The binder covers a largely helical surface of a LysR family transcriptional regulator from Enterobacteriaceae. One side of this surface is a helix bearing histidines and arginines, the other offers a mixture of charges and backbone groups, and nonpolar side chains lie between them.

The target sequence is MTLTQINSLLAVLDYGGFTEASKRLFMTQSAVSQAIAALEQELGVNILLRDRRKAIQLTTAGHRIVHHLRAINREVNAVKDIAEQEKQNP

The starting design, a 91-residue minibinder, is NEIEEALKTKEGAHLVIEAALIYLSSQYGKLSEKEKELFGKDPDKVKDKNVKKALKIVRKIAREARELLSKEDFKYIISLYPDHLRKIMLQ

Backbone model:
């Protein structure tokens, strides 16, 4: 499980699709899709619902998993914030 | 109602808020690039009816959650989201 996979999933949710996520992450749409698929394969569950519509929906397991992935991402951002502060006040 | 009952718990509030924010983000994603840039500056200037509806839903749910949850639980939930979504929930 990688930070790229987590960020790919959360960007799809936060920006409303694979196109928007790819732009925000400087990745291709296929790379975003592959990162999310790899995450789901490692976990053995689907996080996103498969739907012919463009609407993004989470599975039941997805809602529970995403809660923890958001917490992981929050902690990663806290580490980055601390590092940035140290560069400004060495 | 059932939404208000869900909003009284941390788990129920997170579920409802996540669904509302996914809906808003989906409507944002359908906007033209010009409207997406406008949304980034001031979401209330976007004229798209679906985005307007989604903004109202998110704000109503966030206000109700703020009233029904402890301050600690509400602050925790909104801290899980990026700034552009958190700002909308606070207004």
């Amino acid at each position: 499980m990688t930070l790229t996979q987590i960020n790919s999933l959360l960007a799809v949710l936060d920006y409303g699709g694979f196109t928007e996520a790819s732009k925000r992450l400087f990745m291709t749409q296929s790379a975003v899709s592959q990162a999310i698929a790899a995450l789901e394969q490692e976990l053995g569950v689907n996080i996103l619902l498969r739907d012919r519509r463009k609407a993004i929906q989470l599975t039941t397991a997805g809602h529970r998993i995403v809660h923890h992935l958001r917490a992981i991402n929050r902690e990663v951002n806290a580490v980055k914030d601390i590092a940035e502060q140290e560069k400004q006040n060495p | 109602n059932e939404i208000e009952e869900a909003l009284k718990t941390k788990e129920g509030a997170h579920l409802v808020i996540e669904a509302a924010l996914i809906y808003l983000s989906s409507q944002y994603g359908k906007l033209s690039e010009k409207e997406k840039e406008l949304f980034g500056k001031d979401p209330d200037k976007v004229k798209d009816k679906n985005v307007k509806k989604a903004l109202k839903i998110v704000r109503k749910i966030a206000r109700e959650a703020r009233e029904l949850l402890s301050k600690e639980d509400f602050k925790y939930i909104i801290s899980l989201y990026p700034d552009h979504l958190r700002k909308i929930m606070l207004q």

All structures and binding effects described here come from computation, not measurement. Each variant carries substitutions in the binder and is compared with its parent, the best design up to that point.

At the outset, the binder's second helix lies across the site. Its Glu18 pairs with the target's Arg70, its Ile22 rests on the target's Leu13, Ile56 and Leu58, and its Ser25 hydrogen-bonds to the target's backbone at Leu13 and Asp14.

Relative to this parent, changing glutamate 18 to aspartate, alanine 19 to proline and leucine 38 to glutamate gives far weaker predicted binding. No reliable pose emerges. Of the original residues, only Glu18 has a steady target contact, but the other substitutions could act through the binder's fold.

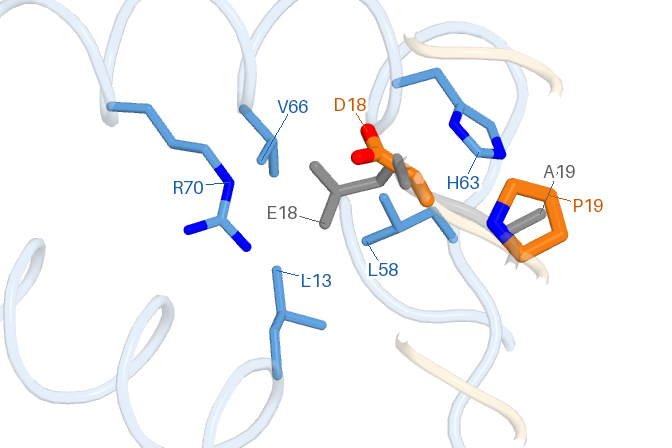
Glutamate 18 to aspartate and alanine 19 to proline, overlaid on the parent's pose near the target's His63 and Arg70, with old side chains gray, new ones orange and target residues blue. Throughout, dashed lines are the polar contacts of just the one model drawn; the text follows the consensus of the predictions, so the two can differ.

With glutamate 18 to arginine, serine 25 to histidine and tyrosine 28 to serine, the modelled association is much weaker than the parent's. The binder cannot be placed with confidence. Arginine would bring a like charge toward the target's Arg70, while histidine may be too large for serine's close approach to the backbone.

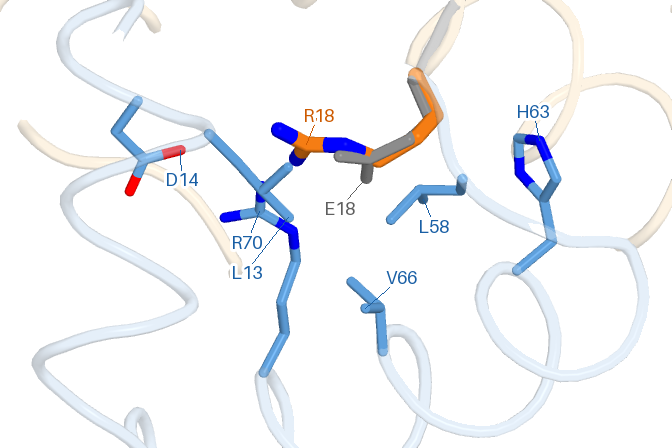
Glutamate 18 to arginine, overlaid on the parent's pose near the target's His63 and Arg70.

After isoleucine 22 to asparagine, tyrosine 28 to isoleucine and glycine 29 to glutamine, computed affinity is far lower. The pose is again uncertain. Asparagine would put a polar amide on a nonpolar patch, and isoleucine cannot reproduce Tyr28's hydrogen bond to the target's Arg24.

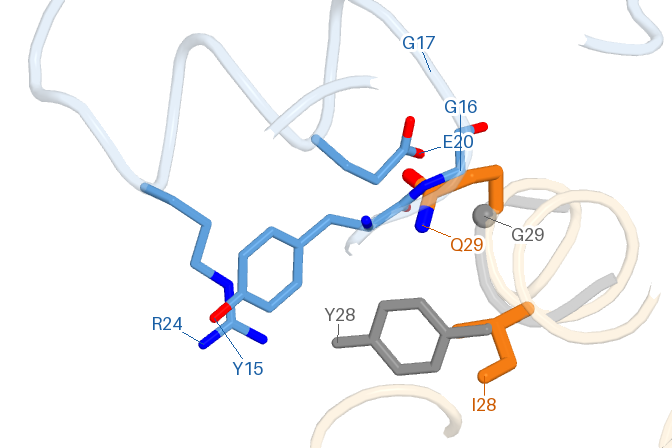
Glycine 29 to glutamine and tyrosine 28 to isoleucine, overlaid on the parent's pose beside the target's Tyr15, Glu20 and Arg24.

Changing histidine 14 to tyrosine, serine 26 to tyrosine and tyrosine 28 to arginine is predicted to improve binding. Like the histidine, Tyr14 lies against the target's His67, now hydrogen-bonding to its backbone. Tyr26 reaches the target's Ala55, where serine only grazed the surface nearby. Arg28 trades the bond to the target's Arg24 for one to its Tyr15 backbone. Any of these may contribute, and all pass into the new parent.

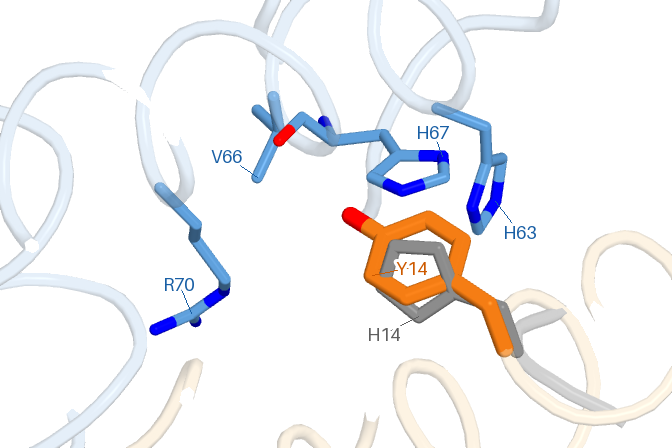
Histidine 14 to tyrosine, beside the target's His67 and Arg70.

The binder bearing tyrosine 14 to alanine, glutamate 18 to threonine and leucine 85 to glutamine falls far short of this parent in prediction. It has no dependable pose. Removing both the ring on the target's His67 and the charge facing its Arg70 plausibly loosens the hold on that helix.

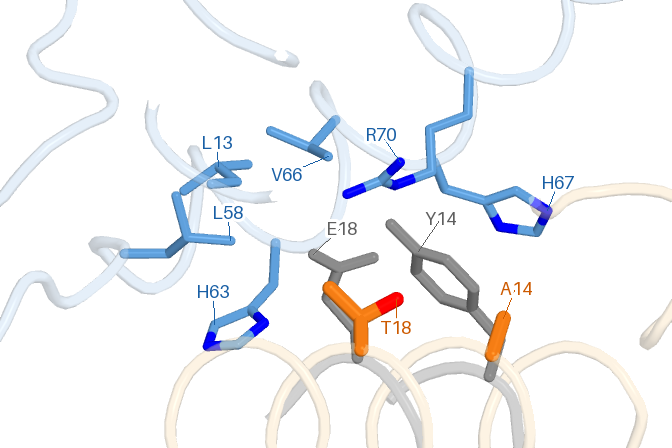
Glutamate 18 to threonine and tyrosine 14 to alanine, overlaid on the parent's pose near the target's His67 and Arg70.

The model suggests that glutamate 33 to aspartate, histidine 84 to phenylalanine and leucine 85 to glutamate leave affinity much lower. Placement is unresolved. Phenylalanine cannot make histidine's hydrogen bond to the target's Asp14 backbone, and Glu85 would set an acid against that same acidic residue.

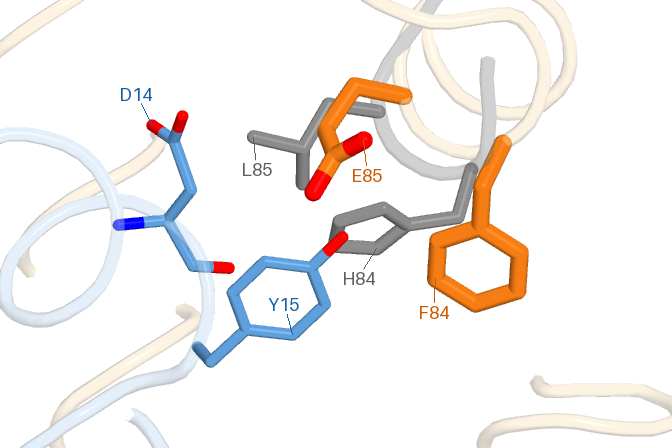
Leucine 85 to glutamate and histidine 84 to phenylalanine, overlaid on the parent's pose at the target's Asp14 and Tyr15.

Compared with the parent, a variant with glutamate 11 to asparagine, glycine 29 to methionine and leucine 80 to valine is expected to bind far worse. Met29 and Val80 both touch more of the target, but Asn11 loses glutamate's hydrogen bond to the target's His67. The binder's Arg28 and Ser79 also lose hydrogen bonds, suggesting that the new packing disturbs the wider fit.

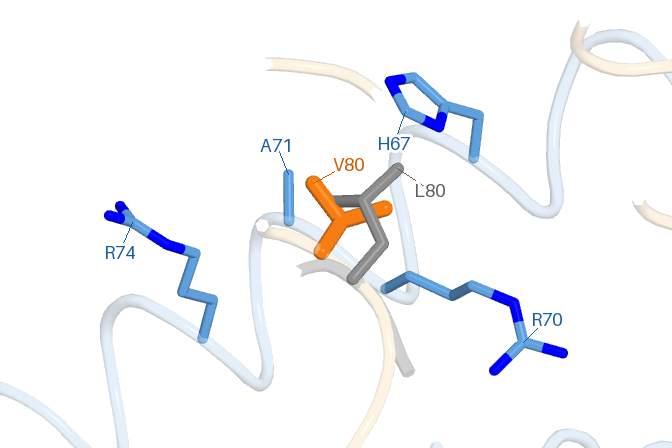
Leucine 80 to valine, among the target's His67, Arg70, Ala71 and Arg74.

With lysine 36 to alanine, tyrosine 76 to phenylalanine and leucine 80 to phenylalanine, the computed interaction is weaker. Phe80 extends leucine's contact to the target's His67 and Arg74. However, Ala36 gives up a salt bridge to the target's Glu20, and Phe76 lacks the hydroxyl that bonded to its His67. The extra packing apparently does not compensate.

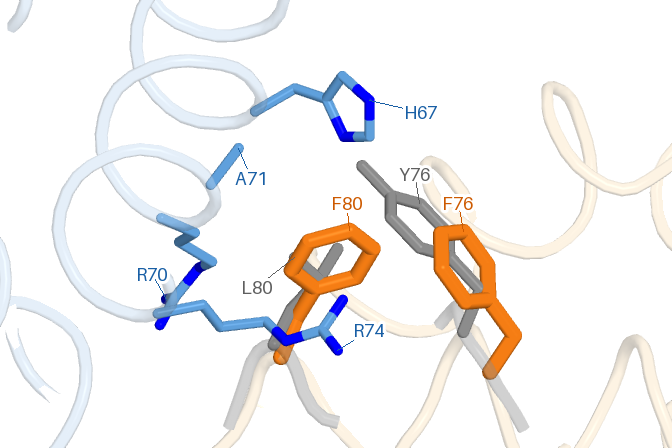
Leucine 80 and tyrosine 76, each changed to phenylalanine, facing the target's His67 and Arg74.

After glutamate 18 to leucine, glutamate 33 to serine and tyrosine 81 to leucine, predicted affinity drops sharply. No convincing pose remains. The acids that paired with the target's Arg70 and Lys23 are gone, as is a ring that lay against Arg70.

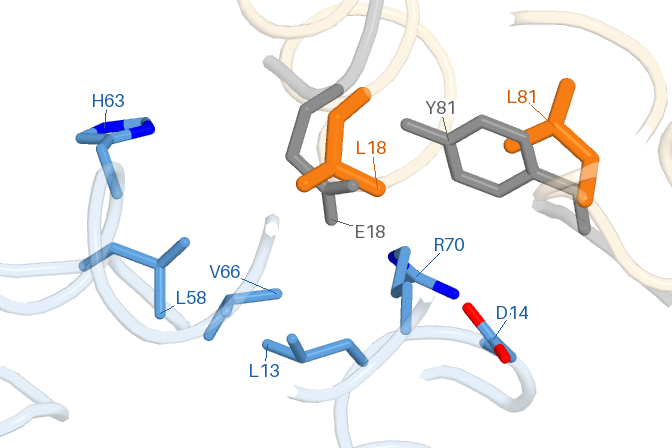
Glutamate 18 and tyrosine 81, each changed to leucine, overlaid on the parent's pose around the target's Arg70.

Changing tyrosine 76 to leucine, serine 79 to glutamine and proline 82 to alanine severely impairs modelled binding. The pose is indeterminate. Hydroxyls that bonded to the target's His67 and Arg74 are removed, and losing proline may loosen the loop beside its Asp14.

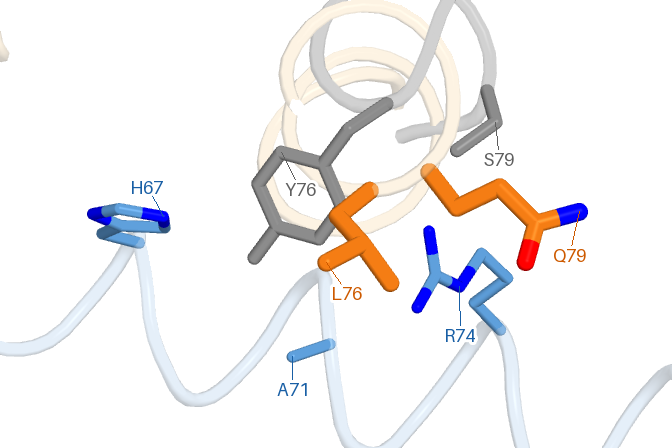
Serine 79 to glutamine and tyrosine 76 to leucine, overlaid on the parent's pose near the target's His67 and Arg74.

The binder bearing leucine 15 to tyrosine, tyrosine 76 to asparagine and tyrosine 81 to tryptophan is predicted to underperform the parent. The larger residues at 15 and 81 merely retain their predecessors' partners, the target's His63 and Arg70. Asn76 loses the bond to the target's His67, which may outweigh contacts gained elsewhere.

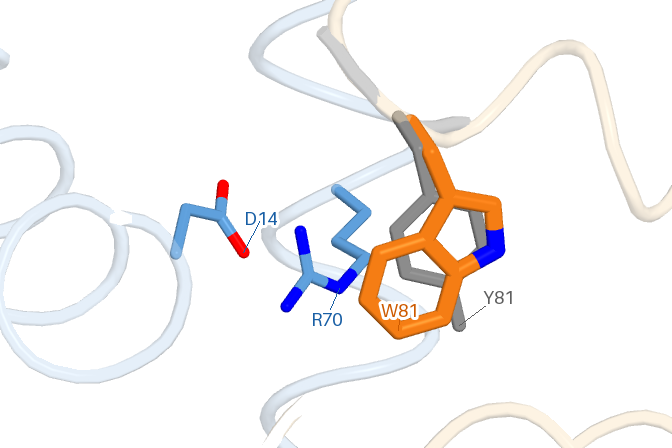
Tyrosine 81 to tryptophan, near the target's Asp14 and Arg70.

The calculations indicate that glutamate 18 to arginine, glutamate 33 to aspartate and leucine 85 to methionine leave affinity far below the parent's. There is no trustworthy pose. Two substitutions are conservative, so the charge reversal opposite the target's Arg70 is the likeliest cause, though it is not isolated.

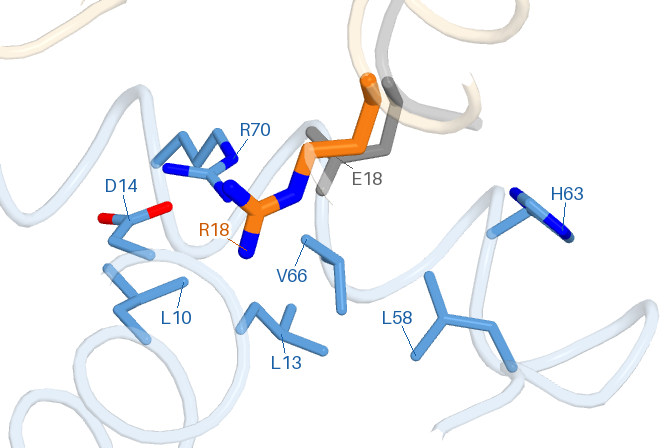
Glutamate 18 to arginine, overlaid on the parent's pose near the target's Leu13, His63 and Arg70.

Relative to the parent, tyrosine 14 to phenylalanine, isoleucine 22 to tyrosine and leucine 85 to histidine yield much poorer predicted binding. Phe14 stays on the target's His67 but loses the hydrogen bond. Tyr22 leaves the target's Leu58 and bonds to its Ile56 backbone, while the binder's Ser25 loses its bond to the target's Leu13. The bulky ring may be displacing the helix.

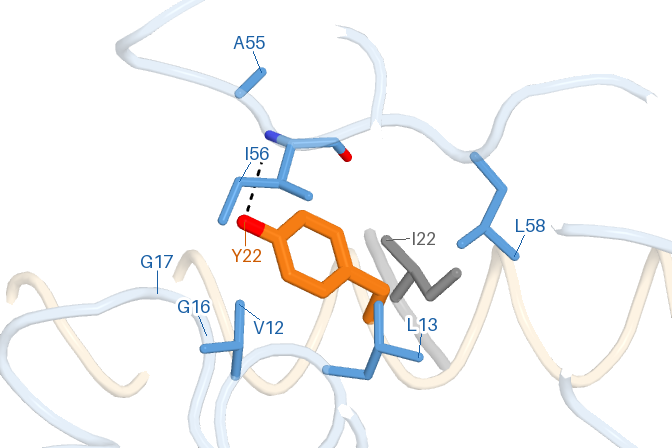
Isoleucine 22 to tyrosine, among the target's Leu13, Gly16, Ile56 and Leu58.

With leucine 15 to phenylalanine, arginine 28 to lysine and tyrosine 81 to histidine, the modelled association is far weaker. Positions 15 and 81 keep their partners, but Lys28 only brushes the target's Tyr15, losing arginine's backbone bond. The binder's His84 also releases the target's Asp14 backbone. Positive charge alone may therefore be insufficient at position 28.

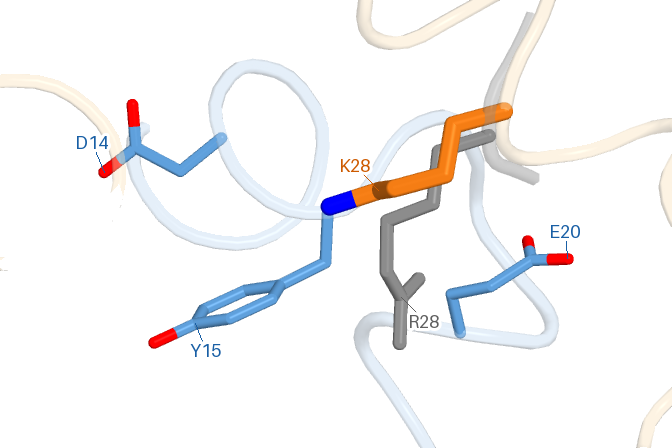
Arginine 28 to lysine, beside the target's Asp14, Tyr15 and Glu20.

After glutamate 18 to aspartate, alanine 19 to proline and tyrosine 26 to phenylalanine, computed affinity is higher. Asp18 keeps the salt bridge to the target's Arg70 and adds a hydrogen bond to its His63, which Pro19 now also touches. Phe26 moves from the target's Ala55 onto its Val12, Gly16, Gly17 and Ile56, where the glycines leave room for a flat, nonpolar ring. The binder's Tyr14 also gains a bond to the target's Arg70.

This variant becomes the parent. The same substitutions at 18 and 19 appeared in the first variant, so the loss there may reflect leucine 38 to glutamate or the different parent.

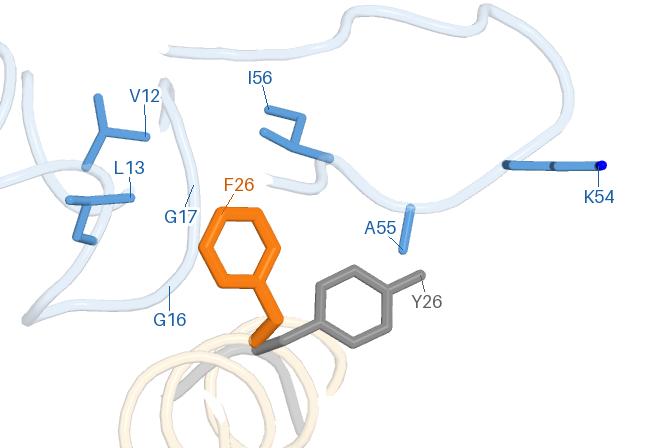
Tyrosine 26 to phenylalanine, against the target's Val12, Gly16, Gly17 and Ile56.

Changing tyrosine 14 to methionine, phenylalanine 26 to leucine and glutamate 33 to arginine is expected to impair binding. Met14 still touches the target's His67 but loses tyrosine's hydrogen bonds. Leu26 no longer reaches the target's Val12 or Gly17, and Arg33 forfeits the salt bridge to its Lys23.

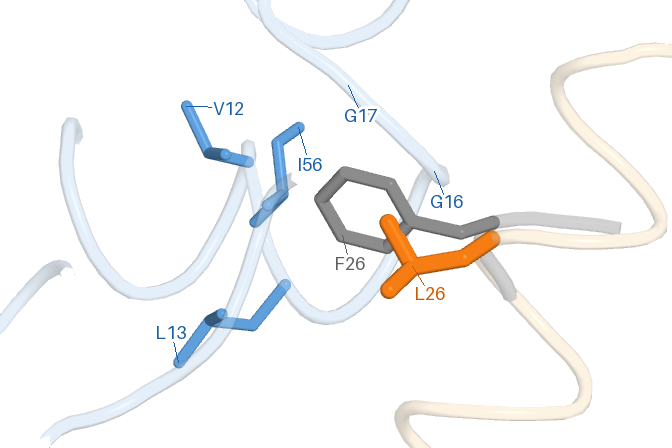
Phenylalanine 26 to leucine, near the target's Val12, Gly16, Gly17 and Ile56.

The best design thus carries Tyr14, Asp18, Pro19, Phe26 and Arg28. Its modelled interface is confident, and its predicted binding far exceeds that of the starting design.

Its sequence is NEIEEALKTKEGAYLVIDPALIYLSFQRGKLSEKEKELFGKDPDKVKDKNVKKALKIVRKIAREARELLSKEDFKYIISLYPDHLRKIMLQ

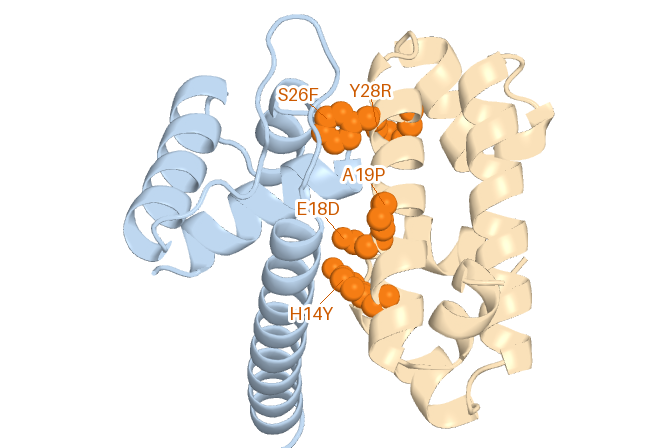
The final complex, with the target pale blue, the binder pale orange and side chains that differ from the start as orange spheres.

Because substitutions came in groups, each preference is an inference. Along the binder's second helix, the predictions favor tyrosine at 14 against the target's His67, an acid at 18 facing its Arg70, and a compact hydrophobic residue at 22 on its Leu13 and Leu58. They also favor serine at 25 and arginine at 28 for backbone hydrogen bonds, with phenylalanine at 26 over the target's glycines.

At the margins, the favored binder keeps Glu33 and Lys36 opposite the target's Lys23 and Glu20, hydroxyls at 76 and 79 for its His67 and Arg74, and His84 and Leu85 at its Asp14. The predictions argue against removing or reversing the charge at 18, putting an amide or a bulky ring at 22, and trading established hydrogen bonds for extra packing.